# Editing a minibinder against bacterial acetoacetate decarboxylase

Target, bacterial acetoacetate decarboxylase: MPLEPLRALPGYGLVALTFFSYSVCDNDPYDEVSVAVVIRRPGATGSHAFELIDSMRRRSFFAHVLALPVTTEITRVRGVRGYQLPKRLADIDVNLGAVANARIAGPGGRPDLSLSVPMPGLTHVASQSHMGTSTMINRIDGEWHQTWVQTNALSFAQRLLPRNVELVRHGGPLSQLLDGLGASALLRLDVVKDAQRVLNLPTPLKAFDEPGKQR

Starting binder: MRYFAEVVEDEDGEFFLEVTSDDGETLLFKIPEEQAEEYREVTNDEPSEVFVSRPPGDTILSAIFLFD

Predicted starting complex, target first:
């Protein structure tokens, strides 16, 4: 089953560059960066534009992860062994102060890329009122699997066509990945200052035998 | 600390992942009915071990770009 980018803005795919900081989790604290392409739900037919609108309304997206650097070896090993995700060790720093700022270093400690923006005004909500689901689709042992991640956002901001966002690409691995994709205009910024997340075990796509949803 | 998730339904017919730790701490993650049904099937309606970021929560900074 081939993966298809969601191209709801005609001719253009969507790629998410996401920095995470996990301060209290099952493991030791760590930071993480994801580069992921937003894809169509496997087996989807119909309009890409309607799928994007529906996904935004439901706060539920499908993605294919291209890179997933992390700051700790134990997290790298767990991610590779259990999920076969493309996790690599990297120096990552995420700071959400007056400026929301994040950066990752490349090999030898040289800068790879950084992202900064004046901290937007946050919306504070009750638990479970702003839930999101990410469904990662990646290969495990040659077979496509899905992995759900539910996010309960408690304090957040969302901005379309945001202003004063600076992405600096210094030519390291993630910079080159974005350049190779032809990543261009910034469409959207999301900031979460307080979230709870659950990462579920991967399941084979073929194990979900629903009519019209296989392949 | 280990966490286990299972699907629960409340009186109003809304579905949640109920995530419980070995110490009895419980977190709820509201999910659509379609996801709840799929989760029950995949897990045989049994608790499944998960990984959890605990309170206080995590931080996220995400930028979405167009690409050709």

All structures here were computer models, and every effect on binding was predicted from them rather than measured.

## 1. Y39M/R54L/D58V

The binder edits Y39M/R54L/D58V ranked worse than the starting design. Y39 had rested against target W148 and hydrogen-bonded to target N200, whereas methionine, lacking the hydroxyl, kept only the tryptophan contact. R54L lost a backbone hydrogen bond to target V24. V58 added contacts with target A195 and R197, but these apparently did not make up for the lost polar interactions.

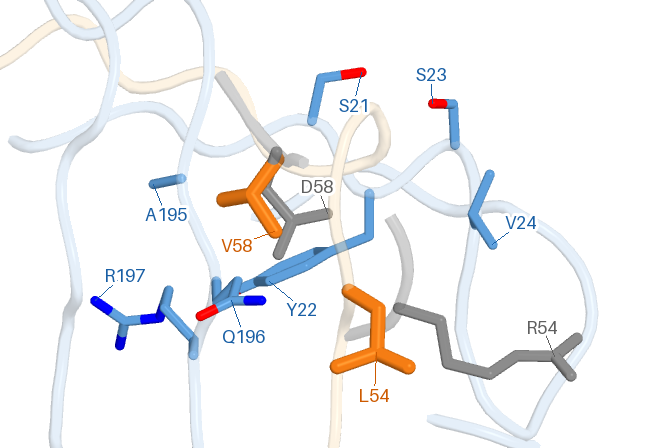
D58V and R54L near target Y22, V24 and A195, with old side chains in gray, new ones in orange and target residues in blue. These views use one predicted model apiece and draw its polar contacts as dashes; some don't hold up in repeat predictions, and the text doesn't count them.

## 2. L17K/L27V/A63T

L17K/L27V/A63T also ranked worse than the start. Binder K17 gained a hydrogen bond to target N200, and position 27 stayed at the fringe of the interface. T63 kept alanine's backbone pairing with target L17 and added a side-chain hydrogen bond to that backbone. It also sat against target L115 and L186, a greasy setting that may suit a hydroxyl poorly.

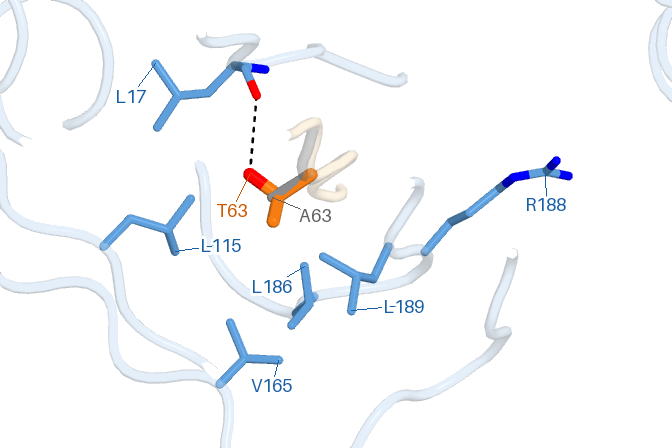
A63T with target L17, L115 and L186.

## 3. Q35P/F65M/L66W

With Q35P/F65M/L66W the design ranked worse, so the start remained the running best. Proline removed Q35's hydrogen bond to target Q150 and its contact with target W148, and may have disturbed the binder's helix. M65 lost the phenylalanine's contact with target L17 while reaching others nearby. W66 spread onto target A8, L14 and L187, but the wider coverage did not rescue the variant.

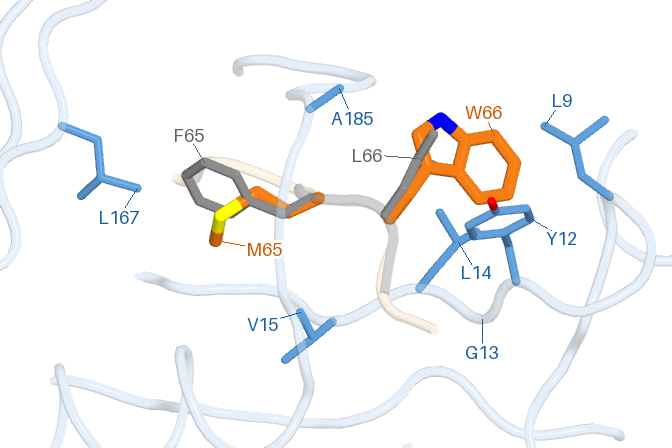
L66W and F65M among target L9, Y12, V15 and L167.

## 4. F51W/T59I

F51W/T59I ranked better and became the running best. The larger ring at binder position 51 left target R78 and Y83 for target Y22, C25 and Y30, keeping its backbone bond to target L199. T59 had touched target L96 and K193, while isoleucine lay against target S21, V94 and L96. A fully nonpolar side chain plausibly suited that valine and leucine better, although neither edit was tested alone.

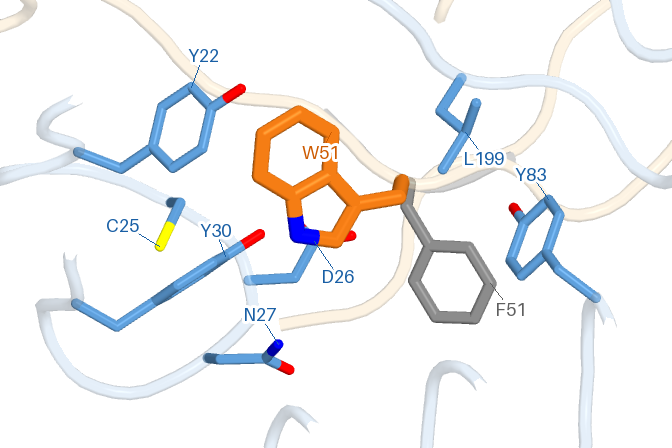
F51W with target Y22, C25, Y30, Y83 and L199.

## 5. L27V/D58V/I59L

L27V/D58V/I59L ranked far worse than the new running best. V58 leaned on target Y22 and A195 but lost the aspartate's backbone bond to target D194. L59 kept isoleucine's partners, and V27 made firmer contact with target Q196. Elsewhere, binder Q35 lost its hydrogen bond to target Q150. The lost bonds, or leucine's weaker preference for strands, may have mattered, but the contacts did not clearly explain so large a drop.

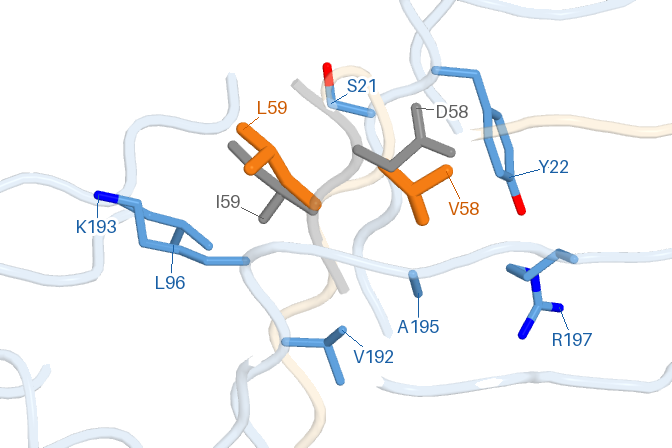
I59L and D58V beside target S21, Y22, L96 and A195.

## 6. F29T/F65W

The pair F29T/F65W ranked worse. Binder F29 had covered a broad patch including target M131, Q150, N152 and V198. Threonine hydrogen-bonded to target Q196 but no longer reached target N152, R197 or V198. W65 kept its backbone pairing while trading target L17 for A185. Shrinking the ring at 29 seemed the likelier cost, though the tryptophan could have contributed.

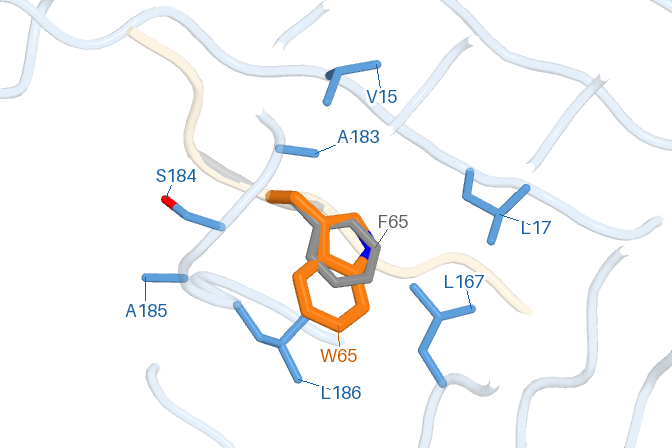
F65W with target V15, L17, L167 and L186.

## 7. L27N/Y39H/S62M

A far worse ranking followed L27N/Y39H/S62M. N27 only grazed the target, as leucine had. H39 preserved the hydrogen bond to target N200 but lost the tyrosine's packing there. M62 added contact with target A16 and D190 while giving up serine's hydrogen bond to target T18. This suggested that position 62 preferred a polar partner for that threonine, though the other edits could share the blame.

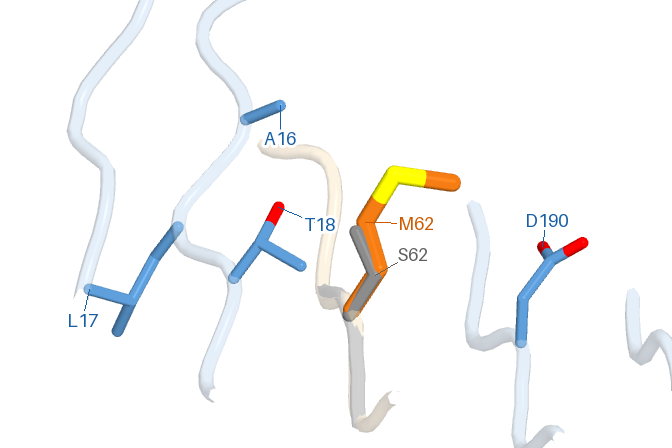
S62M next to target A16, T18 and D190.

## 8. G57S/D58Q/L61F

G57S/D58Q/L61F ranked worse. S57 and Q58 gained hydrogen bonds to target S23 and A195, respectively. Binder L61 had touched target A100 and L115, and phenylalanine extended to further neighbors, including target A102, L189 and V191. These gains did not explain the result. The ring may have crowded its site, or the loop may have needed glycine's flexibility.

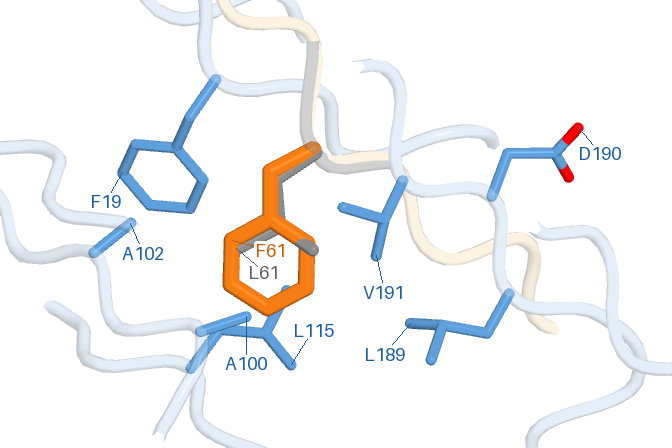
L61F among target F19, A100, L115 and V191.

## 9. L27P/R54M/L61F

L27P/R54M/L61F likewise ranked worse than the running best. F61 made the same broad contacts as before, and M54 kept the backbone bond to target V24 but lost the packing against it. P27 hardly met the target, though proline could have disrupted the binder's own strand. A repeated setback with L61F was consistent with too much bulk there, without proving it.

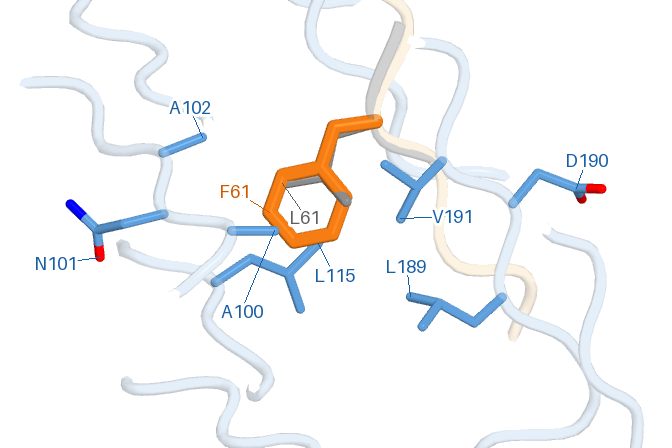
L61F with target A100, N101, A102 and L189.

## 10. S53E/I59N

The S53E/I59N variant ranked far worse. N59 held the backbone bond to target S21 and still touched target L96, but lost target V94 and put an amide on a hydrophobic patch. E53 gained a hydrogen bond to target Y30, while binder W51 lost its contacts with target Y22, C25 and Y30. Either polarity at 59 or displacement of the ring by the longer glutamate could have been responsible.

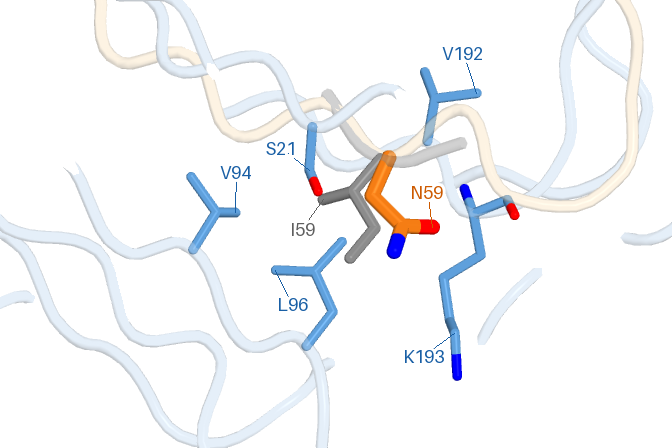
I59N beside target S21, V94 and L96.

## 11. D58E/F65L/L66F

D58E/F65L/L66F ranked about the same and was not carried forward. E58 kept the backbone bond to target D194 and added contact with target Y22. L65 still lay against target L167 and L186, and F66 additionally reached target A8, L14 and L187. This end of the binder strand seemed to tolerate some hydrophobic exchanges, although gains and losses might simply have cancelled.

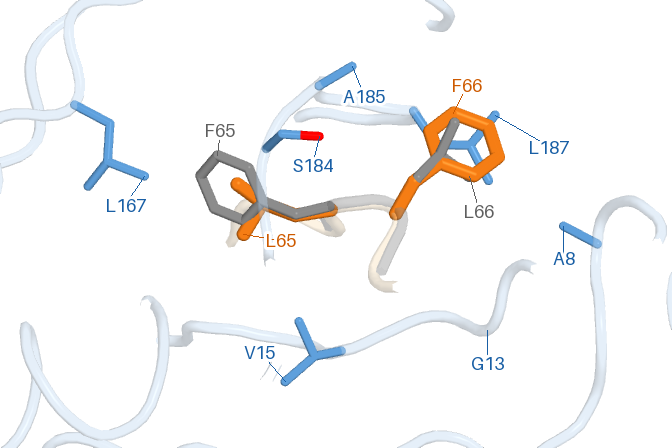
L66F and F65L with target A8, V15, L167 and L187.

## 12. W51Y/R54A/S62D

W51Y/R54A/S62D ranked better, making it the running best, with I59 retained. Tyrosine returned to target R78 and Y83, which the original phenylalanine had touched. A54 gave up the backbone bond to target V24, so that bond was apparently dispensable. D62 kept serine's hydrogen bond to target T18, which methionine had lost, fitting a preference for a short polar residue. Binder E34 also regained a salt bridge with target R58. No single edit could be credited.

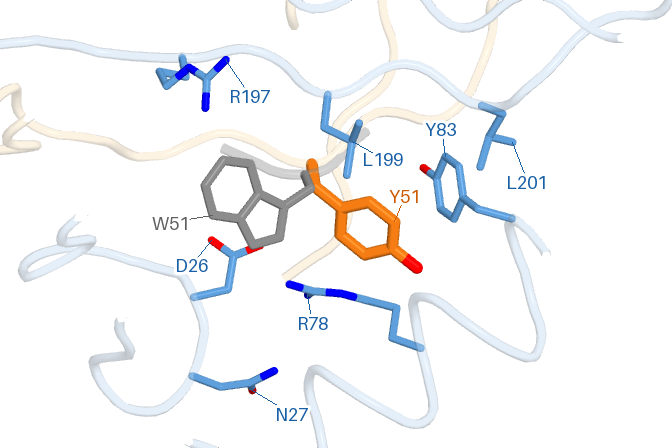
W51Y near target D26, R78, Y83 and L199.

## 13. D23E/E34D

D23E/E34D ranked worse than that design. Binder position 23 had no lasting target contact with either side chain, and the shorter D34 kept the salt bridge to target R58. Elsewhere, binder L17 lost contact with target Q150, and binder S53 lost a hydrogen bond to the backbone of target R197. The edited sites themselves offered no explanation.

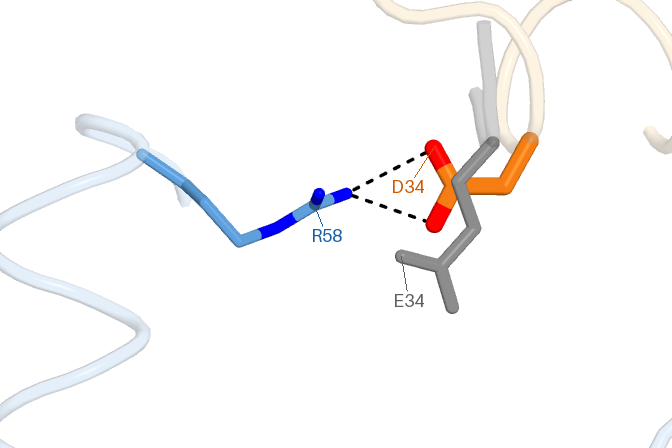
E34D with target R58.

## 14. F16W/N44D/D58N

Combining F16W/N44D/D58N gave a far worse ranking. W16 touched target Q128 just as phenylalanine had, and position 44 stayed off the interface. N58 retained aspartate's contacts and, since an amide can donate hydrogen bonds, added bonds to the backbone of target S23 and A195. Binder P55 and P56 lost contacts, but the cause of so large a fall was unclear and may have lain within the binder's fold.

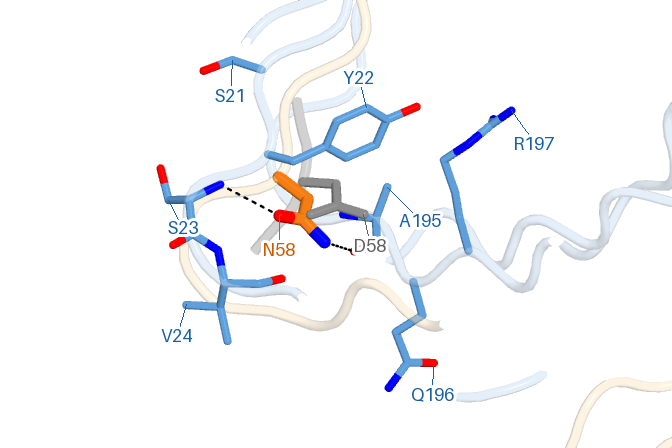
D58N near target Y22, S23 and A195.

## 15. T26V/E34D/D58N

T26V/E34D/D58N ranked worse, leaving variant 12 as the running best. Neither threonine nor valine at binder position 26 engaged the target steadily. D34 preserved the salt bridge to target R58, and N58 added a hydrogen bond to the backbone of target A195. Nothing in those contacts accounted for the decline.

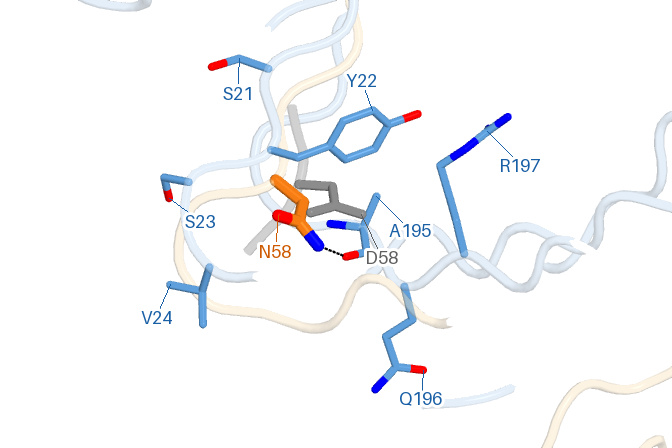
D58N with target Y22, A195 and R197.

## 16. E34D/S48V/D58N

E34D/S48V/D58N ranked better and was kept. D34 and N58 made the same contacts as in the previous variant, and loop position 48 had no steady target partner before or after. Binder F29 shifted from target M131 toward target Q150 and T151, and the backbone of binder L28 bonded to target N152 instead of Q128. Carrying S48V rather than T26V was all that separated this variant from the previous one, which pointed to an indirect effect on the binder's shape or positioning.

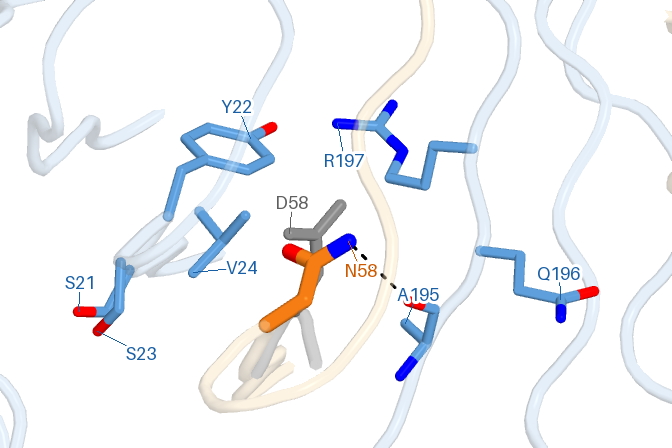
D58N beside target Y22, A195 and Q196.

## The final design

Variant 16 was the overall best and ranked far better than the start, with a confidently predicted interface. Its net edits were E34D/S48V/F51Y/R54A/D58N/T59I/S62D.

Final binder: MRYFAEVVEDEDGEFFLEVTSDDGETLLFKIPEDQAEEYREVTNDEPVEVYVSAPPGNIILDAIFLFD

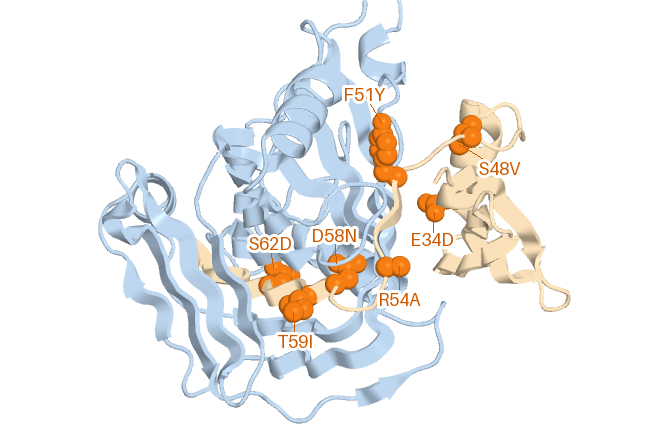
The whole final complex, with the target in pale blue, the binder in pale orange and side chains that differ from the start as orange spheres.

## What this target wants from a binder

The modelled interface was built around binder residues 58 to 67, a strand that paired its backbone with target strands on both sides. Along it, the predictions favored hydrophobic residues of fitting size: isoleucine at 59, leucine at 61 and alanine at 63, alongside the unedited I60, I64 and F67. Positions 65 and 66 tolerated swapping phenylalanine and leucine. The better designs had serine or aspartate at 62, bonded to target T18, and aspartate or asparagine at 58, although asparagine's showing depended on the accompanying edits.

Outside that strand, the favored designs kept an aromatic ring at 51 beside target L199, a broad phenylalanine at 29, and helix residues Q35 and Y39 as hydrogen-bond partners for target Q150 and N200. They also kept an acid at 34 near target R58.

The predictions disfavored variants with proline in the helix or a strand, polar residues replacing I59 or A63, valine at 58, or extra bulk at 61, 62 or 65. Because edits always came in groups, these preferences remained inferences. Added contacts alone were a poor guide to predicted binding, and positions away from the interface could tip the ranking.